Client: The target is a bacterial YdhG-like domain-containing protein: MRKLILATDPDIVEEMKWGDTPVWSRDGIICTGESYKKVVKLTFAKGASLKDPASLFNSSLDGNVRRAIDIHDGEEVDESAFKALIREAIALNSAGKSKPSKK

The starting design is a 70-residue minibinder: ESLEDYVERDPELRKVYNEFKKTKSILLDVFFAIYDDPNASDEQRKRLMNLYLYLKYLKRRIKEIVKQLQ

In silico complex, binder last:
Amino acid sequence: MRKLILATDPDIVEEMKWGDTPVWSRDGIICTGESYKKVVKLTFAKGASLKDPASLFNSSLDGNVRRAIDIHDGEEVDESAFKALIREAIALNSAGKSKPSKK
Amino acid sequence: ESLEDYVERDPELRKVYNEFKKTKSILLDVFFAIYDDPNASDEQRKRLMNLYLYLKYLKRRIKEIVKQLQ
Repeated sequence: MRKLILATDPDIVEEMKWGDTPVWSRDGIICTGESYKKVVKLTFAKGASLKDPASLFNSSLDGNVRRAIDIHDGEEVDESAFKALIREAIALNSAGKSKPSKK
Repeated sequence: ESLEDYVERDPELRKVYNEFKKTKSILLDVFFAIYDDPNASDEQRKRLMNLYLYLKYLKRRIKEIVKQLQ
């Protein structure tokens, strides 16, 4: 999964936080990863605001803003659909940077 | 044997593991709330740090209990 994320856009930044949690960002946060023995969990910080026509989100569906993709051992993800989802997250982040701030 | 196998068999480990998962979920909520906010409050930044320190403690407890069960 890490390789697929980084292949989507050369400007995606990966950071390891809290010793064990990769965080990927591009103009803002995209998602985080958690590795368990039989499942990888990718949590999208703004997942509720992303178009997901392939229904990749399968976890954290009751969240207000975040959604997650649980990928079990031996499962394959639709790479084209996944890259499209990452691009939606980047586009959302970029749109937020271009908006006038009310801070 | 996997961590999940030990969790199924040992009530003390199950309690600590569930607390770890709960704490990690709260940490991510706080982190996502402040990630894009350059003016996030000192209180929220402290909360994130305290959640992280608690997670470190819980991870250590998990390792200790698993070692005792081996």

How does it sit on the target?

Consultant: All structures and binding changes here are computed predictions, not observations. The binder lays helix 2 across the target's strands. Binder L27, L28, F31 and Y52 gather around target W18, while F31 and F32 share target I29. Salt bridges surround this hydrophobic centre, joining binder K24, D29, D36 and K59 to target E34, R66, K46 and D20, respectively.

Client: Taking that as the working design, how does T23->V/K24->F affect the favourability of binding?

Consultant: It is predicted to go down, and the binder has no reliable placement. Binder T23 has no lasting contact, but K24 hydrogen-bonds to target T21 and pairs with target E34. Phenylalanine can do neither, which may contribute.

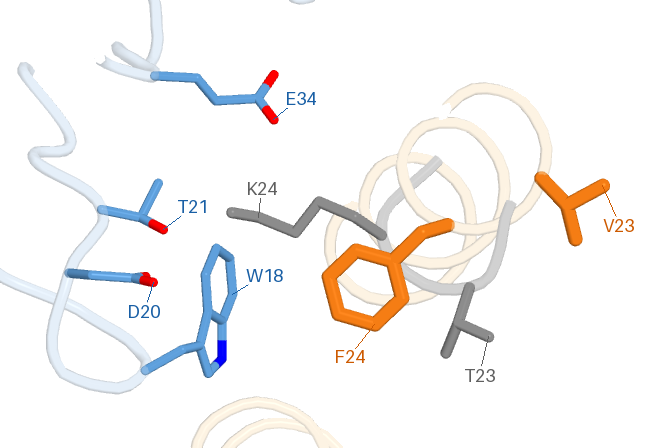
T23->V/K24->F laid onto the earlier pose near target T21 and E34, with old side chains gray, new ones orange and target residues blue. Throughout, dashed lines are the polar contacts of just the one model drawn; some don't hold up in repeat predictions, and the text doesn't count them.

Client: Is D36->L/N39->Y a stronger or weaker binder than the working design?

Consultant: Weaker in the prediction, with an uncertain pose. Leucine cannot keep binder D36's salt bridge to target K46, while N39, in the same binder loop, has no stable contact to lose.

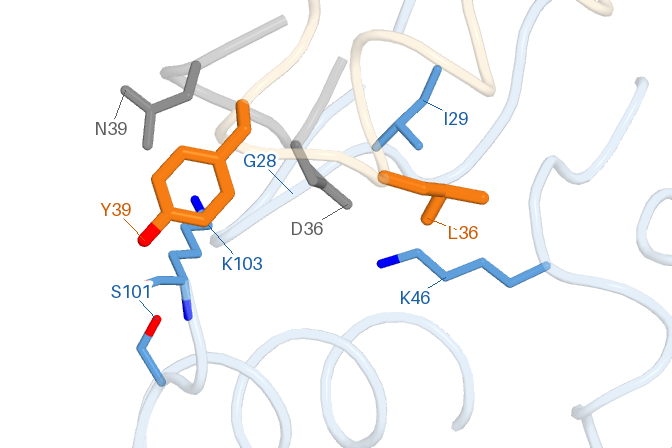
D36->L/N39->Y overlaid on the earlier pose near target I29 and K46.

Client: Is E4->D/L28->Y/F32->I/P38->L good or bad news for binding?

Consultant: Bad news, as modelled, and no clear pose emerges. Binder L28 rests against target W18, and F32 spans target I29, T32, T43, A45 and R66. Reshaping both may spoil the fit, though the two peripheral mutations could also matter.

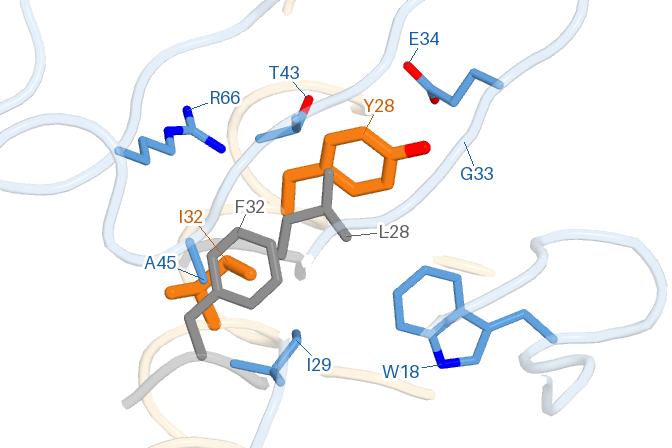
L28->Y/F32->I with target W18, I29, T43 and R66.

Client: What does E4->Q/F31->V/Y52->F/K59->R do to binding?

Consultant: Predicted favourability falls, leaving the pose unsettled. Valine is probably too short to replace binder F31's ring against target K17, W18, V23 and I29, but this step does not isolate it.

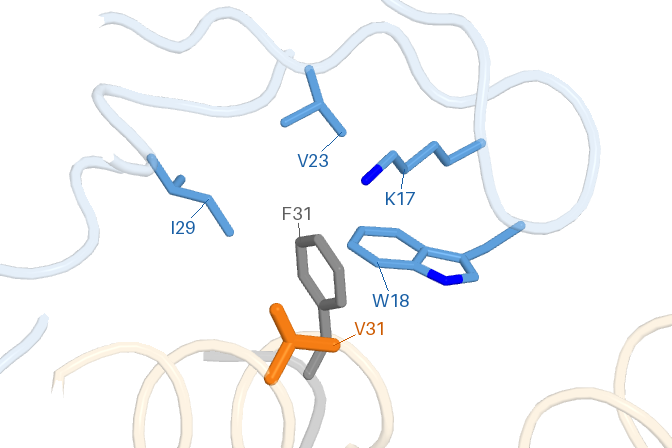
F31->V with target K17, W18, V23 and I29.

Client: Does K24->F/I26->K bind more strongly or more weakly?

Consultant: More weakly, by prediction, without a dependable pose. Binder I26 makes no regular contact, so suspicion again falls on putting phenylalanine beside the target's polar T21 and E34.

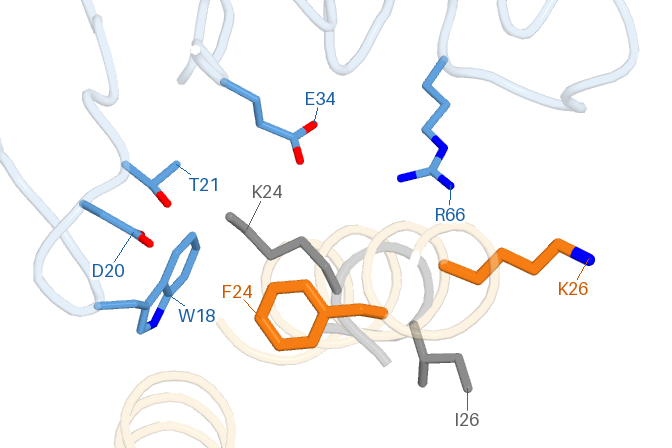
K24->F/I26->K overlaid on the earlier pose near target T21 and E34.

Client: What is the news for K24->F/V30->A?

Consultant: Bad for predicted binding, with placement again unclear. Binder V30 has no steady partner on the target. Three setbacks with different companions now point toward K24->F.

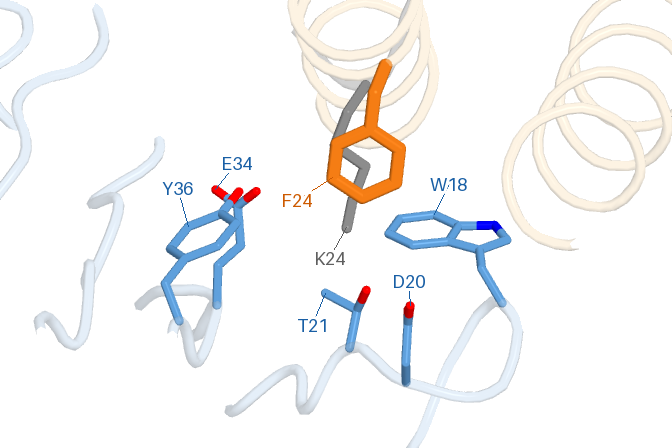
K24->F overlaid on the earlier pose near target T21 and E34.

Client: How does Y35->N/Y52->N affect favourability?

Consultant: It is predicted to be about unaffected, so the working design stays. Binder N35 keeps touching target I29 but gives up the tyrosine's contacts with target S25 and G28, including a hydrogen bond. Binder N52 still meets target W18. Elsewhere, binder D5 gains a salt bridge to target K37, and binder K59 a hydrogen bond to the backbone of target W18, perhaps offsetting the losses.

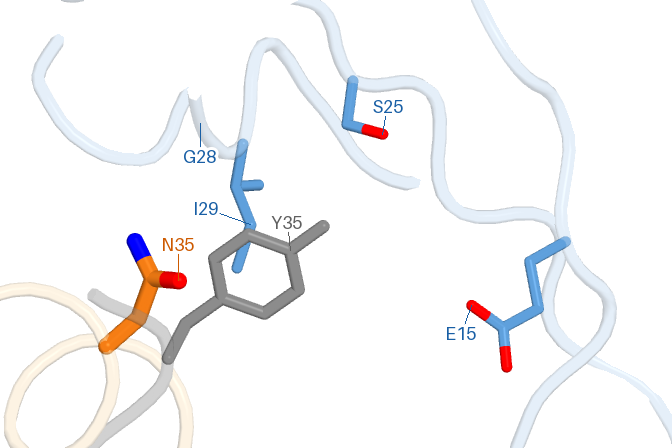
Y35->N with target S25, G28 and I29.

Client: Is S2->L/Y17->I/K24->Q/F32->Y stronger or weaker?

Consultant: Weaker, as computed, and not reliably docked. Glutamine removes the charge facing target E34, and tyrosine brings a hydroxyl to the largely nonpolar patch around target I29 and A45. Either could hurt, as could the mutations near target Y36 and K37.

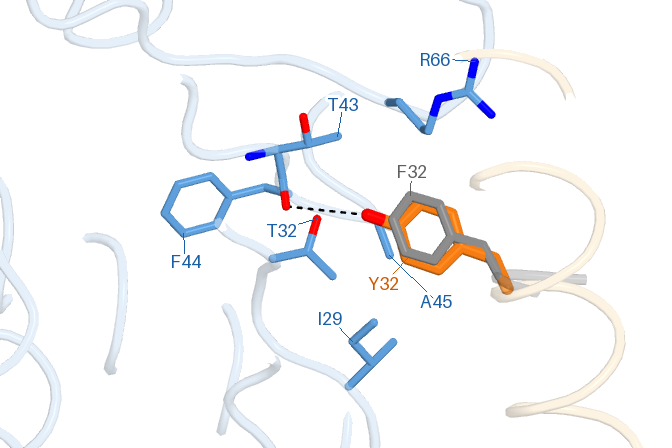
F32->Y with target I29, T32, T43, A45 and R66.

Client: Is E4->Q/D29->S good or bad news?

Consultant: The prediction is bad news, with no settled pose. Binder E4 only grazes the target, whereas D29 pairs with target R66. Losing that charge pair to a short, neutral serine seems the likelier cause.

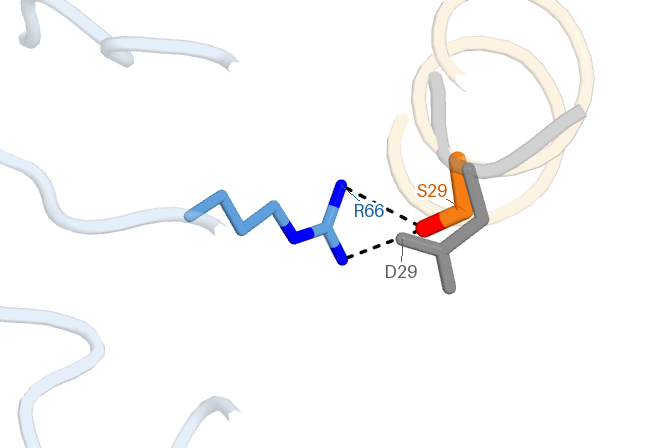
D29->S with target R66.

Client: How does binding respond to D29->W/F31->M/Y52->W/K59->Y?

Consultant: Its computed favourability drops, and the pose is doubtful. The binder gives up the charges that pair with target R66 and D20 while reshaping two side chains against target W18, so no single mutation can be blamed.

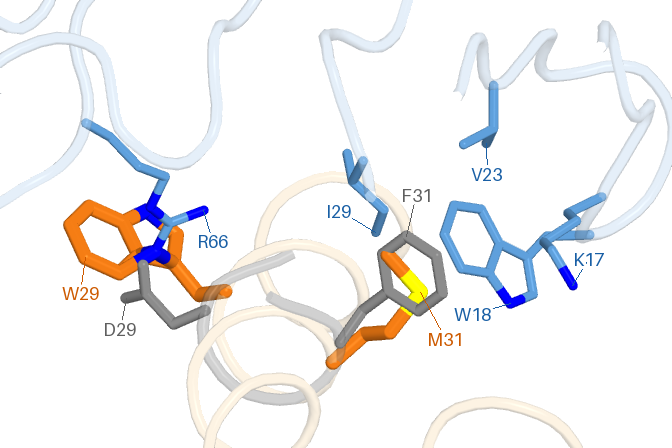
D29->W/F31->M with target W18, V23, I29 and R66.

Client: Does E1->R/K59->N make a stronger or weaker binder?

Consultant: A weaker one is predicted, with uncertain placement. Asparagine lacks the reach and charge that binder K59 offers target D20. Arginine at the binder's tip might also repel target K37, which E1 brushes.

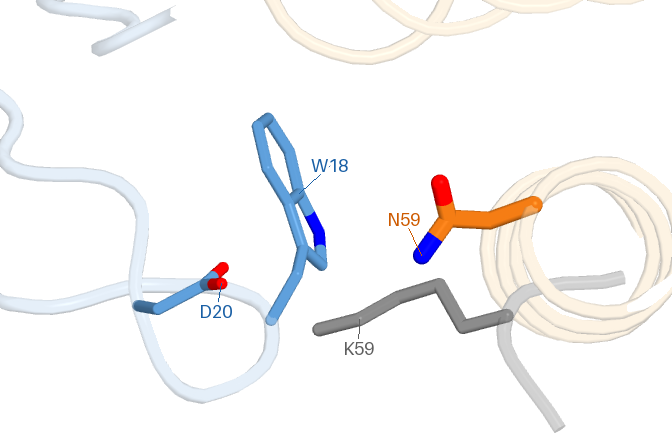
K59->N with target W18 and D20.

Client: What news does K24->F/I26->K/D37->N/E43->S bring?

Consultant: Bad news for modelled binding. Binder D37 and E43 have little or no contact with the target, and neutralising them does not restore a clear pose to the K24->F/I26->K pair.

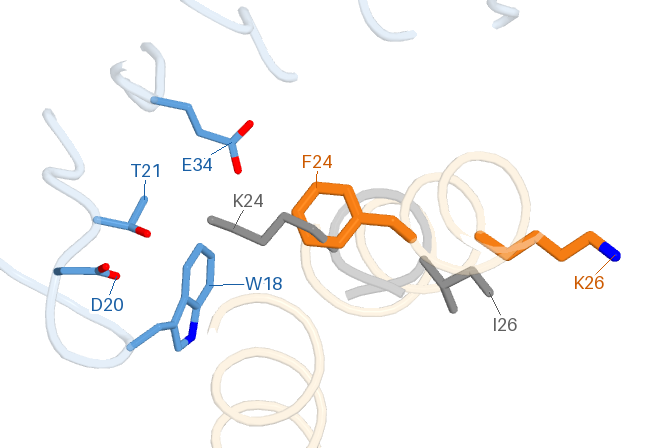
K24->F/I26->K with target W18, T21 and E34.

Client: How does K24->E/L27->E/L28->I/Y35->F change favourability?

Consultant: It goes down in the prediction, and no trustworthy pose remains. Binder E24 would face the like-charged target E34, and E27 would put a charge against target W18 in place of leucine. Both are plausible penalties. Binder F35 also lacks a hydroxyl for target S25, though losing that bond is tolerated in Y35->N/Y52->N.

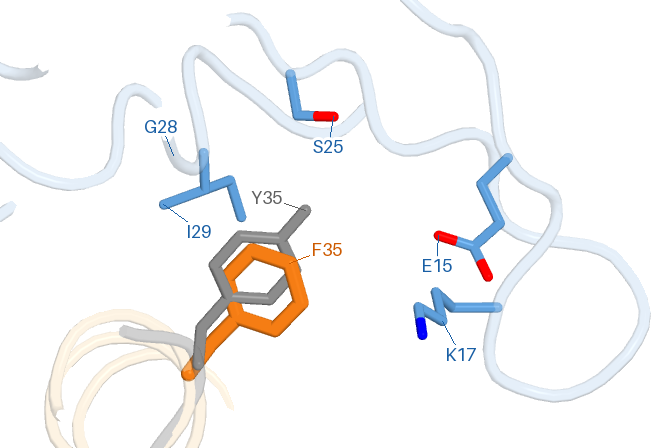
Y35->F with target S25, G28 and I29.

Client: Is E4->Q/K59->Y stronger or weaker?

Consultant: It is expected to be weaker, and its pose is unresolved. Tyrosine cannot form binder K59's salt bridge with target D20. That may matter, but charge is not proven to be the cause, since E4->Q comes along too.

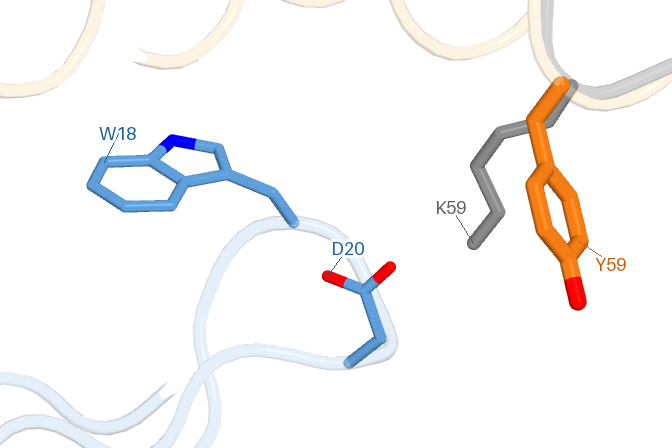
K59->Y overlaid on the earlier pose near target W18 and D20.

Client: Is K21->R/L48->Y good or bad news?

Consultant: Good news for predicted binding, and it becomes the working design. Binder K21 has no lasting contact, but R21 lies against target Y36. In helix 3, binder L48 hardly reaches target W18, whereas Y48 both packs against it and hydrogen-bonds to it. Arginine's flat end and tyrosine's ring suit aromatic partners, so either may help. Binder E4 and D5 also engage target K37, and K59 bonds to the backbone of target W18.

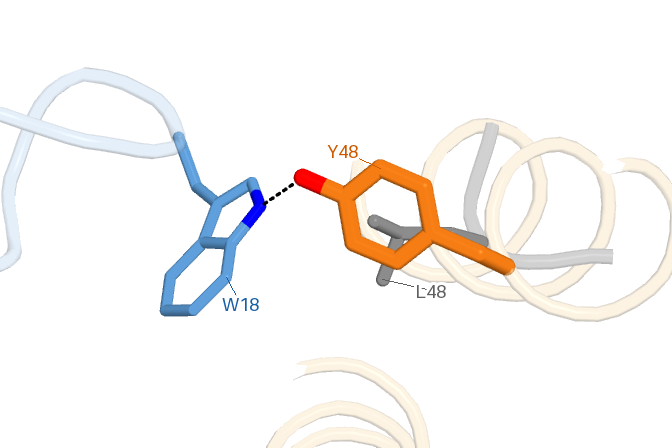
L48->Y with target W18.

Client: What does K24->H/L27->F do to favourability?

Consultant: It is computed to fall, so neither mutation is kept. Binder H24 hydrogen-bonds to target E34 but lacks the lysine's salt bridge and its contacts with target W18 and T21. Binder F27 still touches target W18, yet binder S2, E4 and D5 all let go of target K37. The bulkier ring may shift the binder, and new packing elsewhere apparently does not compensate.

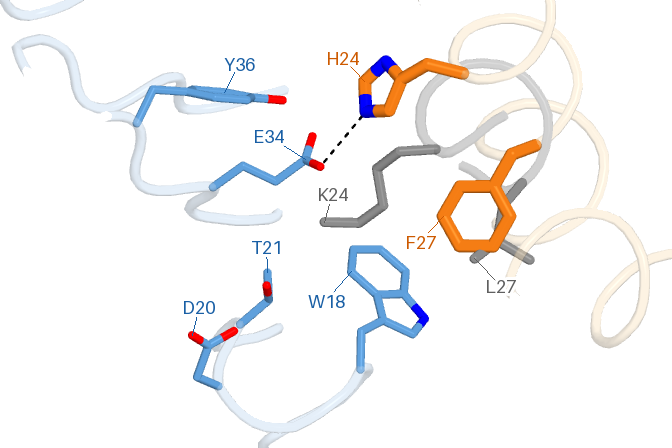
K24->H/L27->F with target W18, T21 and E34.

Client: Is Y17->W/V30->A/Y52->E/L53->M stronger or weaker than the working design?

Consultant: Stronger, as predicted, and all four mutations carry forward. Binder Y17 only skims target Y36, while the larger W17 packs against it, a plausible source of the gain. Binder E52 stays against target W18, and A30 and M53, like their predecessors, make no steady contact. Binder L55 and D29 add packing on target W18 and R66, respectively, while binder S2 leaves target K37.

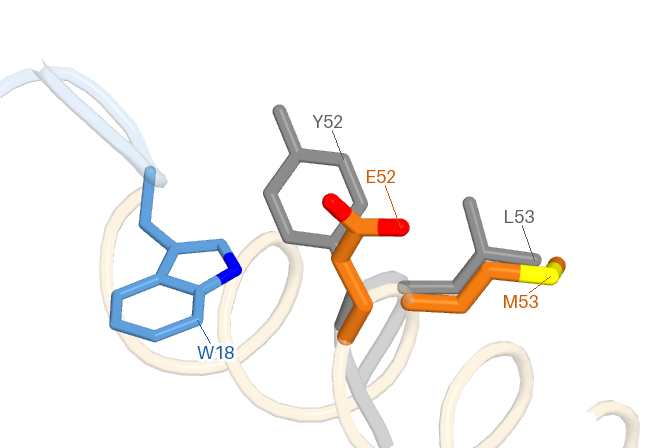
Y52->E/L53->M with target W18.

Client: Is K24->H/L55->R good or bad news?

Consultant: Good news in the prediction, making this the working design. At binder position 55, leucine's packing on target W18 gives way to arginine's salt bridge with target D20, alongside binder K59's. Binder H24 rests against target W18, T21 and E34 without the lysine's polar bonds. Binder L28 gains target T32, while the D29 packing and K59 backbone bond gained earlier lapse. Since H24 also appears in a losing step, R55 may drive the gain, but neither is tested alone.

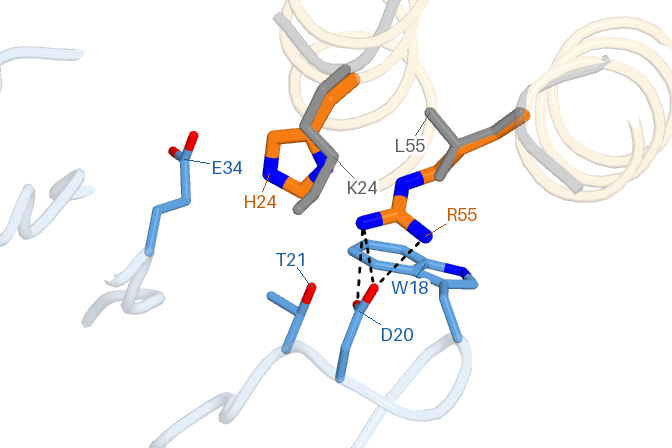
K24->H/L55->R with target W18, D20, T21 and E34.

Client: How does S25->P/L27->R affect favourability?

Consultant: It is predicted to drop sharply, with no credible pose, so the working design stands. Binder S25 hydrogen-bonds to target R66 through backbone and side chain. Proline removes the hydroxyl and constrains the backbone, while arginine replaces a hydrophobic contact on target W18 with a charge. Two anchors are probably disturbed together.

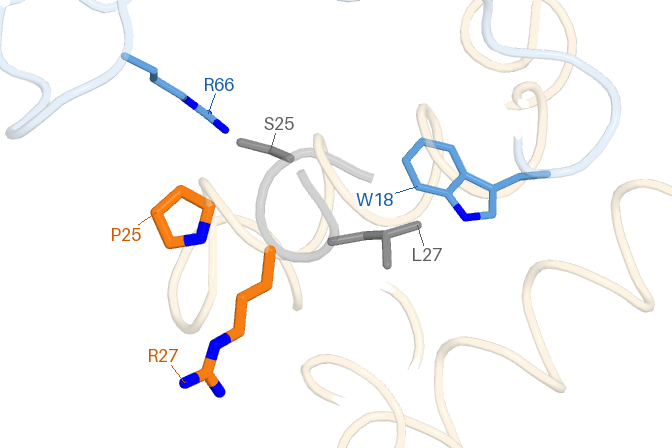
S25->P/L27->R overlaid on the earlier pose near target W18 and R66.

Client: Which design is best overall?

Consultant: The one carrying Y17->W/K21->R/K24->H/V30->A/L48->Y/Y52->E/L53->M/L55->R. Its predicted binding is far better than the starting design's, and its interface is confidently modelled.

Its sequence is: ESLEDYVERDPELRKVWNEFRKTHSILLDAFFAIYDDPNASDEQRKRYMNLEMYRKYLKRRIKEIVKQLQ

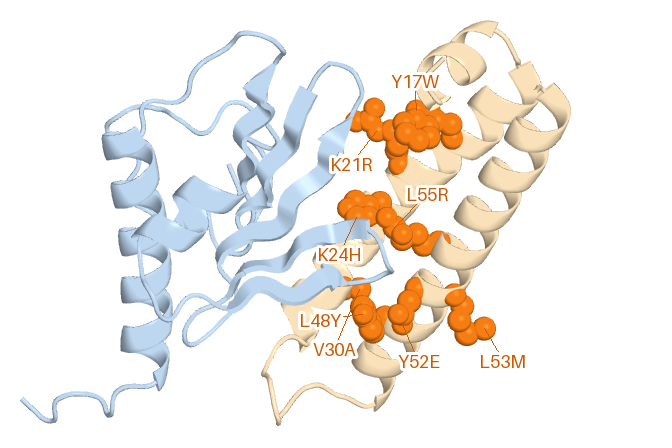
The final complex, target pale blue and binder pale orange, with side chains that differ from the start as orange spheres.

Client: So what does this target want from a binder?

Consultant: The predictions favour a hydrophobic centre, with binder L27, L28, F31 and F32 covering the target from W18 to I29 and T43, and Y48 adding a ring and a hydrogen bond at target W18. Around it, they favour complementary polar groups: binder S25 and D29 for target R66, E4 and D5 for target K37, and R55 and K59 for target D20. Broad, flat side chains such as binder W17 and R21 suit target Y36.

Binder position 52 tolerates smaller polar residues, and position 24 takes lysine or, in some combinations, histidine. The predictions argue against phenylalanine at 24, proline at 25, charge at 27, smaller residues at 31 and 32, and removing the charges at 29 and 59. Every step combines mutations, so each of these preferences remains an inference.